The binder covers a mostly helical patch on a bacterial 4-vinyl reductase 4VR domain-containing protein, where hydrophobic side chains lie among polar and charged ones.

Target sequence: MSSDKTLQTVKCPDNFTPLFSQAEQIMGSFFGDLQRVPERGDIQISGVRYLLMRTDSLAIELHSELRKTFGEAGARQIRYKLARACGMRDAKMFHERLGVTDPTMKLALGPVHFAHVGWANVDIFPESTPQPNENYFLVYDHPYSFEASSFIDNGITSDHPVCFMNAGYSAGWCEVSFGVELRAEEITCRARGDEKCIFVMAPPQFIEQRSREFRQKAGLL

Starting binder: SDDNLTDEEAKAKAIDLLDRLELSWKFLISFKNDEDPDLKAVEEMYEHNLELAADTLEFLKKHGADTEANIKRLIDITKKGIKEYNA

Predicted structure:
Amino acid sequence: MSSDKTLQTVKCPDNFTPLFSQAEQIMGSFFGDLQRVPERGDIQISGVRYLLMRTDSLAIELHSELRKTFGEAGARQIRYKLARACGMRDAKMFHERLGVTDPTMKLALGPVHFAHVGWANVDIFPESTPQPNENYFLVYDHPYSFEASSFIDNGITSDHPVCFMNAGYSAGWCEVSFGVELRAEEITCRARGDEKCIFVMAPPQFIEQRSREFRQKAGLL
Amino acid sequence: SDDNLTDEEAKAKAIDLLDRLELSWKFLISFKNDEDPDLKAVEEMYEHNLELAADTLEFLKKHGADTEANIKRLIDITKKGIKEYNA
């Protein structure tokens, strides 16, 4: 029962609207077949098994336990790597299941799936130039990131960005979609008191430079 | 808090700290050897492991848990980790 309005799960530059509109129809159909079977402890969506966890478990409790042993940097990297693996596997599964070969359509399914499973909505900035080579650049906001919202809802303030799983998942999905090694970094974060949760995504060798350039142009130092 | 640990609690905490130190060194080496690791994160984790080793030594001395076995284990874990990090 989709609205006759524009996109519901993503905001993007106008030239991407037809692409994401198609992705929304596909994922809307996929998520329309939800089966909950408590007697088996089983939740399936169109035959794919999912589970529900409270967001605090991943954003706060998991991080706290990992930090005790591995430090702040280690905890961040473990959560990023896990989410990246999830994004890669989900992308491969959906691309094969749906027979999608075009890299741009492969990518577009990600933000829509992401929003449906409750990670965040995505607002793709016009500075983005996703392409199947080392000039790939994506910059976007997650206005309702589950990670930042978990901190805010619990009255916790961070001195650094916290949305590591959001970054990892998106990087993994997009890497599989375009066949280009990618890394994502959150450069502003609502949990730190910033207005938005802004991310950049680029090949590993360029991400620090592209992040710095965007921050300077946007006045985000 | 560590201020009022019984001898048995201090002994258990010492083992826990050494276990955590060993796990953290193993993770760092595995992460460093990943394809295209985040080198800044690698450096931060290395510094964390050095700090954790120093904090563990302080704990052992403060609470009388600096037995020959515990000190040897601390040294062995840390020397192995530094050697593998620089390999």

All structures and outcomes here are computed predictions, plausible but untested by experiment. Each candidate mutates the current lead, the best binder so far.

What happens with S24L and M45W? In the binder's first helix, Ser24 hydrogen-bonds to the backbone of target Thr69 and touches Phe70; in its second, Met45 rests on target Ala73 and Gly74.

The candidate is far less likely to bind, by the model. No reliable bound arrangement emerges, perhaps because one or both larger side chains cannot fit.

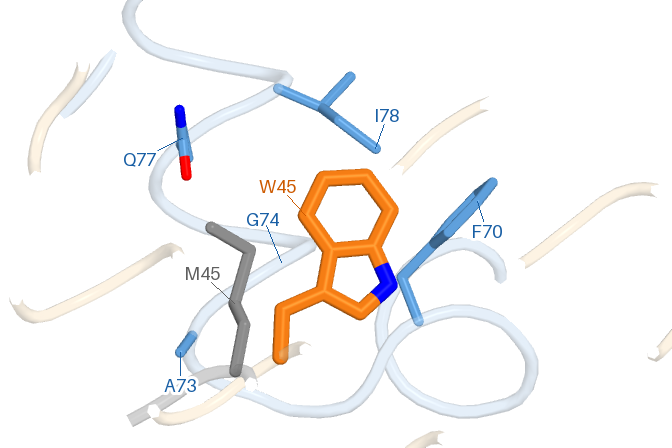
M45W near Ala73, Gly74 and Gln77, with the old side chain gray, the new one orange and target residues blue. In every panel, a dashed line is a polar contact in that particular model; only those that persist from model to model count as bonds in the text.

How do F27S and M45E fare? Phe27, in the first helix, lies against target Phe70, Gly74 and Ile78, beside the spot Met45 covers.

The pair is predicted to weaken binding greatly. The binder cannot be placed with confidence, plausibly because polar side chains cover this nonpolar surface poorly.

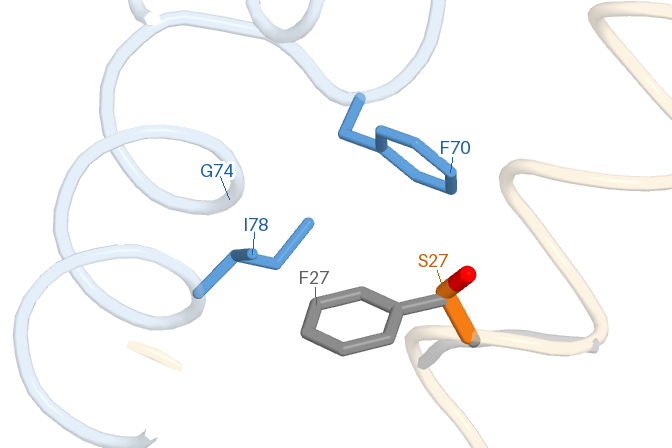
F27S overlaid on the earlier design's pose, with target Phe70, Gly74 and Ile78.

What does P37G do to a loop proline that only grazes target Arg183?

Affinity is expected to stay about the same. Glycine makes no lasting contact and binder Asp36 leaves target Pro204, suggesting that these contacts add little here.

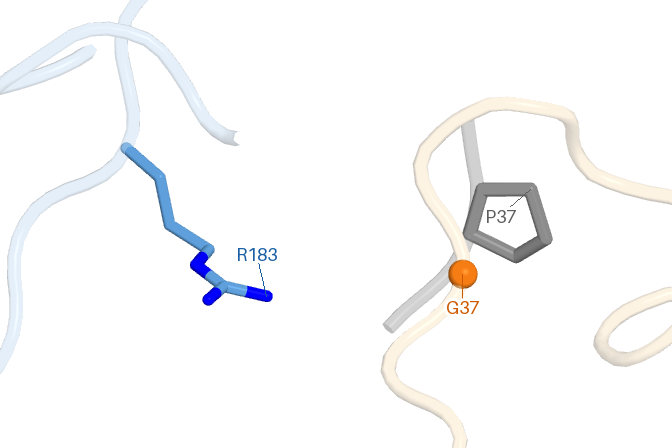
P37G beside target Arg183.

What follows from D38F with H48V? The loop's Asp38 brushes target Gln77 and Arg183, while His48, in the second helix, hydrogen-bonds to the backbone of target Thr69 and Gly71 and leans on Phe70.

These mutations are predicted to destabilize the complex severely, leaving no dependable pose. Valine cannot make histidine's side-chain hydrogen bonds, a possible cause, although D38F may contribute.

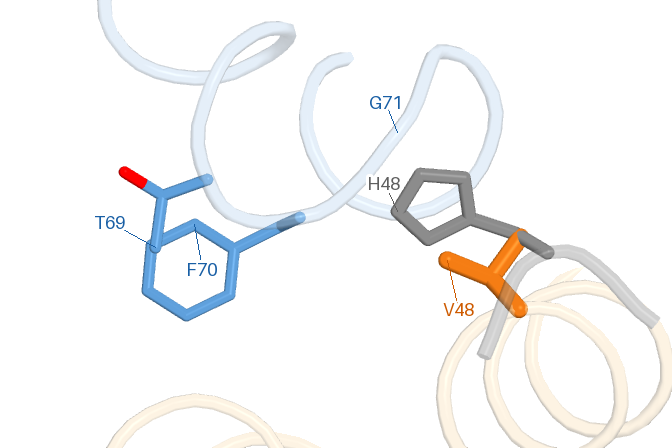
H48V with target Thr69, Phe70 and Gly71.

What about F27M and H48M, which replace the ring on target Phe70, Gly74 and Ile78 and the ring bonded to the target backbone?

This candidate underperforms in silico. Met27 keeps Phe70 and Ile78 but loses Gly74, and Met48 merely skims Gly71. The lost hydrogen bonds and packing probably outweigh gains elsewhere, including a salt bridge from binder Asp36 to target Arg183.

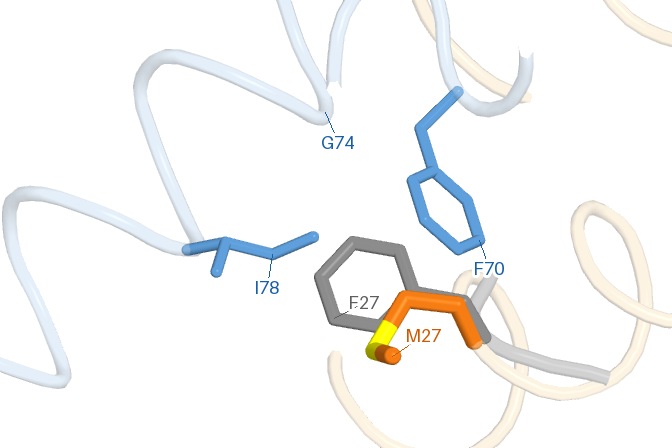
F27M with target Phe70, Gly74 and Ile78.

How does L52F compare, given that Leu52 in the second helix scarcely reaches target Thr69?

It is expected to enhance affinity, and this candidate replaces the starting binder as the current lead. Phe52 sits against Thr69, so the larger ring seems to span a gap that leucine leaves open.

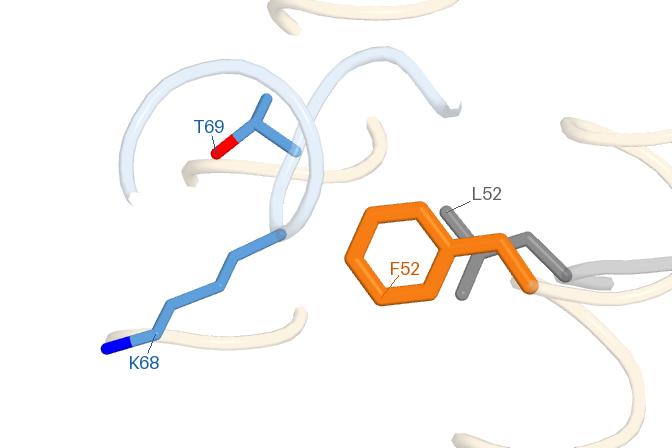
L52F near target Lys68 and Thr69.

What comes of R20G and L23F in the first helix? Arg20 hydrogen-bonds to the backbone of target Lys68 and contacts Thr69, while Leu23 meets target Phe70.

Together they are predicted to weaken binding. Phe23 still meets Phe70, but Gly20 hardly reaches Thr69, and binder Glu44 loses its salt bridge to target Arg76. Removing arginine's hydrogen bond may be responsible, as may glycine's tendency to loosen helices.

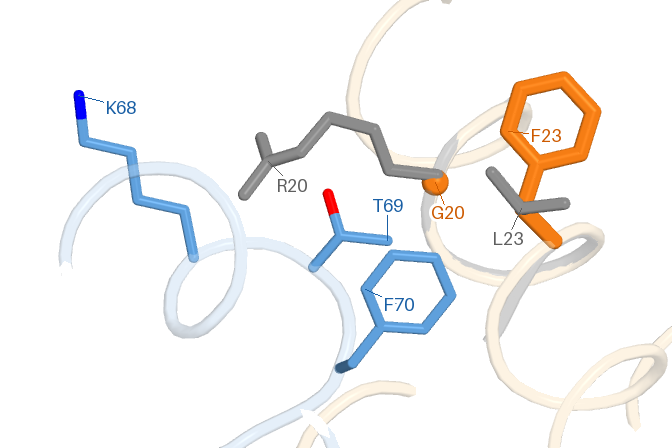
R20G and L23F with target Lys68, Thr69 and Phe70.

What is the effect of E51R, a charge reversal at a second-helix position without steady target contact?

Predicted binding is essentially unchanged, and the mutation is not kept. Arginine finds no partner on the target either, which probably explains the indifference.

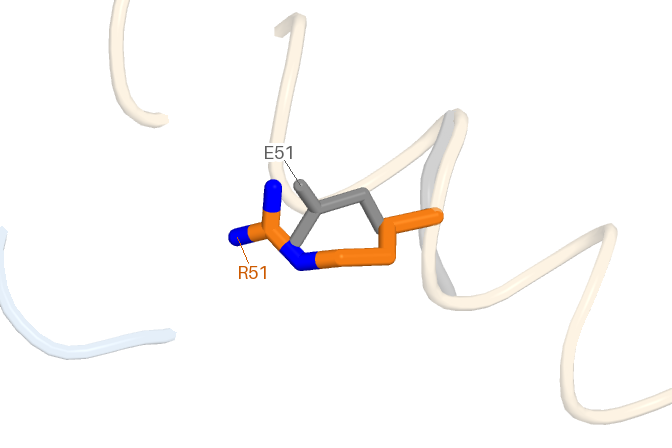
E51R, with no target residue close enough to draw.

What does F31Y do in the first helix, where Phe31 lies against target Gln77 and Lys81?

The mutation is predicted to stabilize the complex and joins L52F in the current lead. Tyr31 keeps both contacts and hydrogen-bonds to Gln77, while binder Asp36 gains a salt bridge to target Arg183. A hydroxyl-bearing ring appears well suited to these polar neighbors.

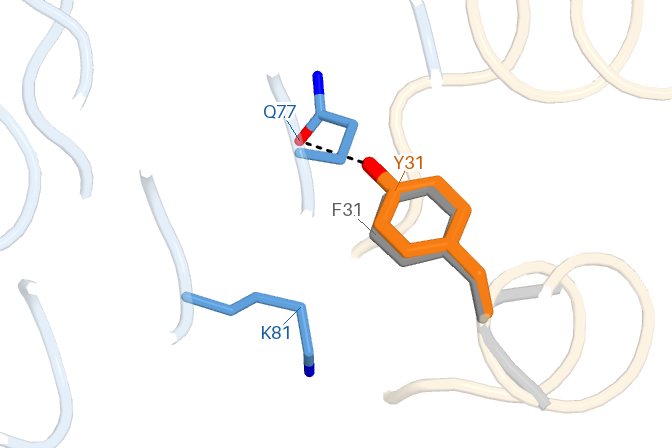
F31Y with target Gln77 and Lys81.

How does the binder respond to S24N and E44G? Ser24 touches target Thr69 and bonds to its backbone, and Glu44, in the second helix, rests on target Ala73.

The combination is expected to reduce affinity. Asn24 preserves the hydrogen bond and also reaches target Phe70, whereas Gly44 nearly loses Ala73. Reduced packing or a more flexible helix could explain this, but neither mutation is tested alone.

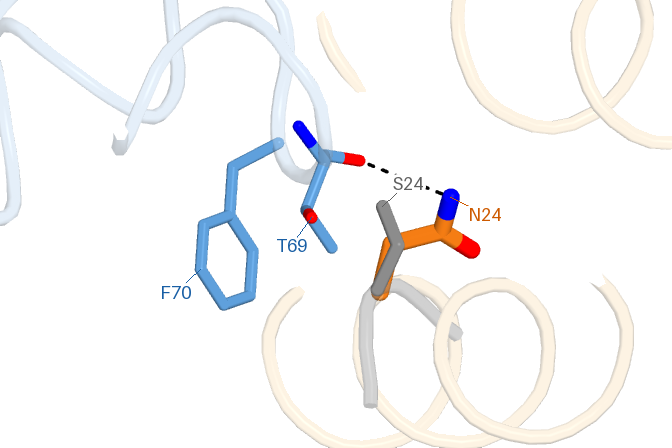
S24N with target Thr69 and Phe70.

Where does K26E leave the design? Lys26, in the first helix, has no persistent contact with the target.

The candidate performs much like the current lead in silico and is set aside. Glu26 also stays clear of the target, so charge here seems to matter little.

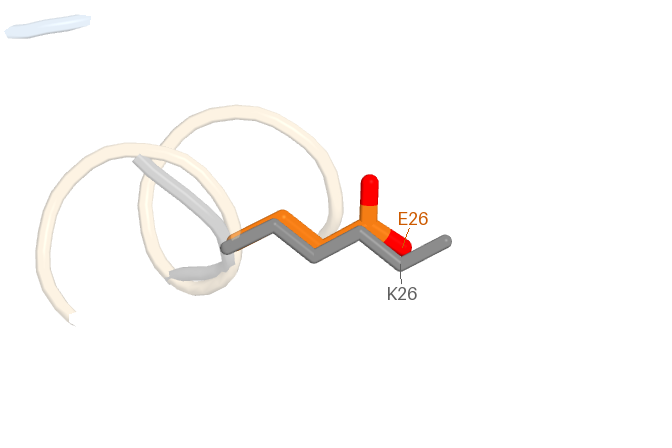
K26E, with no target residue near enough to show.

What happens with F27S alone, replacing the ring that now contacts target Phe70 and Ile78?

By the model, this candidate is less likely to bind. Ser27 still touches Phe70 but misses Ile78, suggesting that a small polar side chain leaves the hydrophobic patch underfilled.

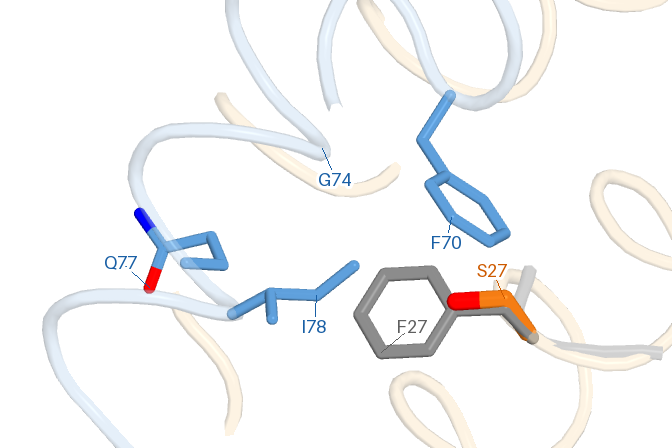
F27S among target Phe70, Gly74, Gln77 and Ile78.

How do the loop mutations D34E and D36Y play out? Asp34 forms a salt bridge with target Lys81; Asp36 forms one with target Arg183, touches Pro204 and sits near the like-charged Glu181.

They are predicted to strengthen binding, and both enter the current lead. Glu34 keeps its salt bridge, while Tyr36 makes a backbone hydrogen bond to Arg183 and lies on target Pro204 and Gln205. Binder Phe27 gains target Gln77 as Tyr31 leaves Lys81. Less repulsion and broader packing may repay the lost Arg183 salt bridge, though the credit belongs to the pair.

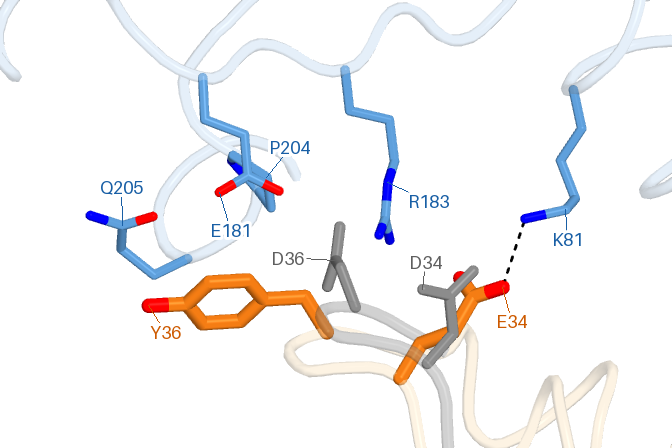
D34E and D36Y with target Lys81, Glu181, Arg183, Pro204 and Gln205.

What results from H48A, at the histidine that touches target Phe70 and bonds to the backbone of Thr69 and Gly71?

It is expected to reduce affinity sharply. Ala48 holds no steady contact, binder Arg20 and Ser24 lose interactions with Thr69, and Glu44 leaves target Ala73. Although Phe27 and Tyr31 pick up target Lys81, the histidine appears to seat the surrounding interface.

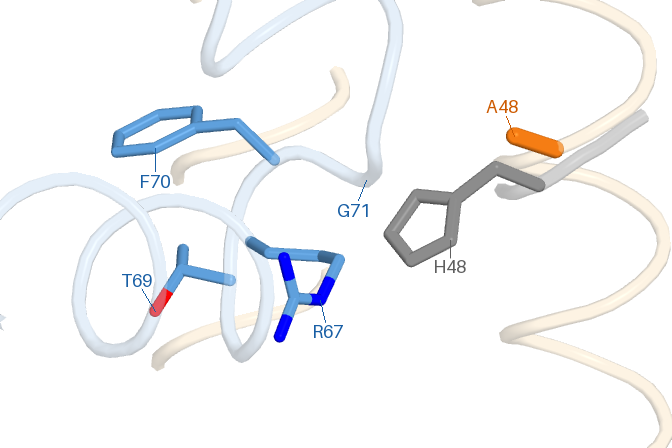
H48A with target Arg67, Thr69, Phe70 and Gly71.

What does F52H bring, exchanging one ring for another against target Thr69?

The exchange is predicted to destabilize the complex. His52 only brushes Thr69, as leucine does, which suggests that close nonpolar contact is what phenylalanine contributes.

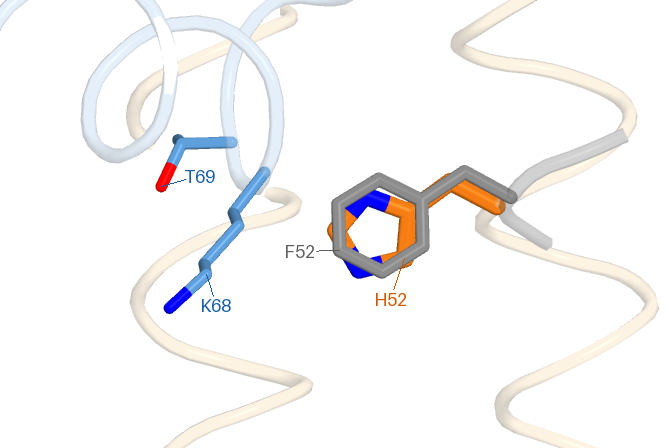
F52H near target Lys68 and Thr69.

How does K40A fare, shortening a second-helix lysine with no regular target partner?

Expected affinity barely moves, and the current lead stands. Ala40 is likewise out of contact, so there is presumably little to lose.

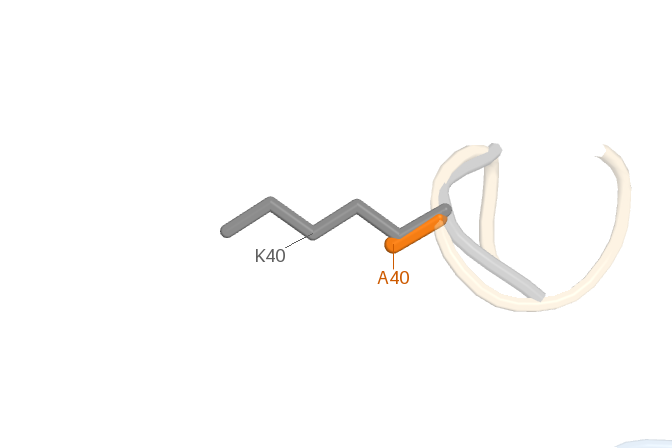
K40A, with no target residue in drawing range.

What does E44M change, where the binder's glutamate rests on target Ala73?

Modelled stability is about the same, so Glu44 stays. Met44 also rests on Ala73, suggesting that either long side chain will serve. Elsewhere, binder Tyr31 regains target Lys81, and Met45 replaces Ala41 against target Gln77.

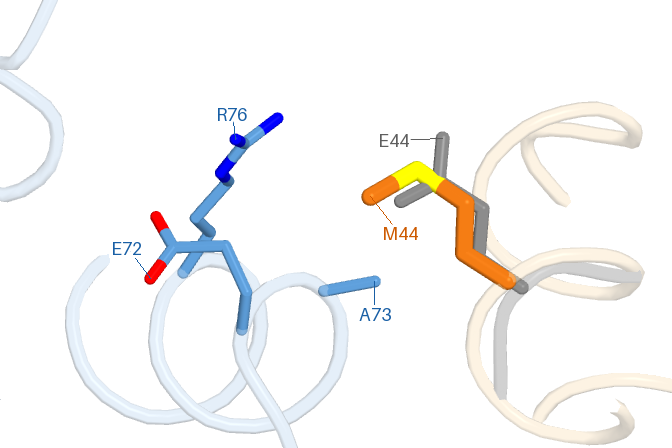
E44M with target Glu72, Ala73 and Arg76.

The best design carries F31Y, D34E, D36Y and L52F. It far outperforms the starting binder in silico, with a confidently predicted interface.

Final sequence: SDDNLTDEEAKAKAIDLLDRLELSWKFLISYKNEEYPDLKAVEEMYEHNLEFAADTLEFLKKHGADTEANIKRLIDITKKGIKEYNA

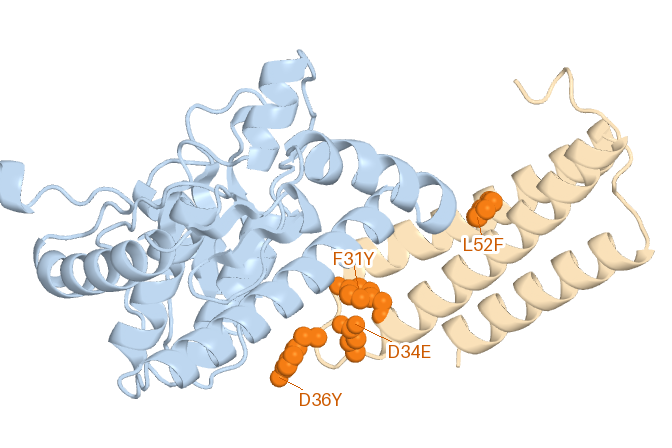
The final complex, with the target pale blue, the binder pale orange and side chains that differ from the start as orange spheres.

The predictions favor a binder that hydrogen-bonds to the target backbone at Lys68, Thr69 and Gly71, through His48 above all, supported by Arg20 and Ser24. They favor phenylalanine at binder position 27 to cover target Phe70 and Ile78, phenylalanine at 52 to reach Thr69, and tyrosine at 31 to bond with Gln77. In the binder's loop, the preferred pairing is Glu34 facing target Lys81 and Tyr36 on target Pro204 and Gln205.

Binder positions 26, 37, 40 and 51 tolerate the substitutions tried, and 44 accepts methionine. The changes to avoid are truncating His48, making position 27 small and polar, and putting histidine at 52. With less certainty, since the evidence comes from paired mutations, the predictions also disfavor glycine at 20 or 44, larger residues at 24, and tryptophan or glutamate in place of Met45 against target Ala73 and Gly74.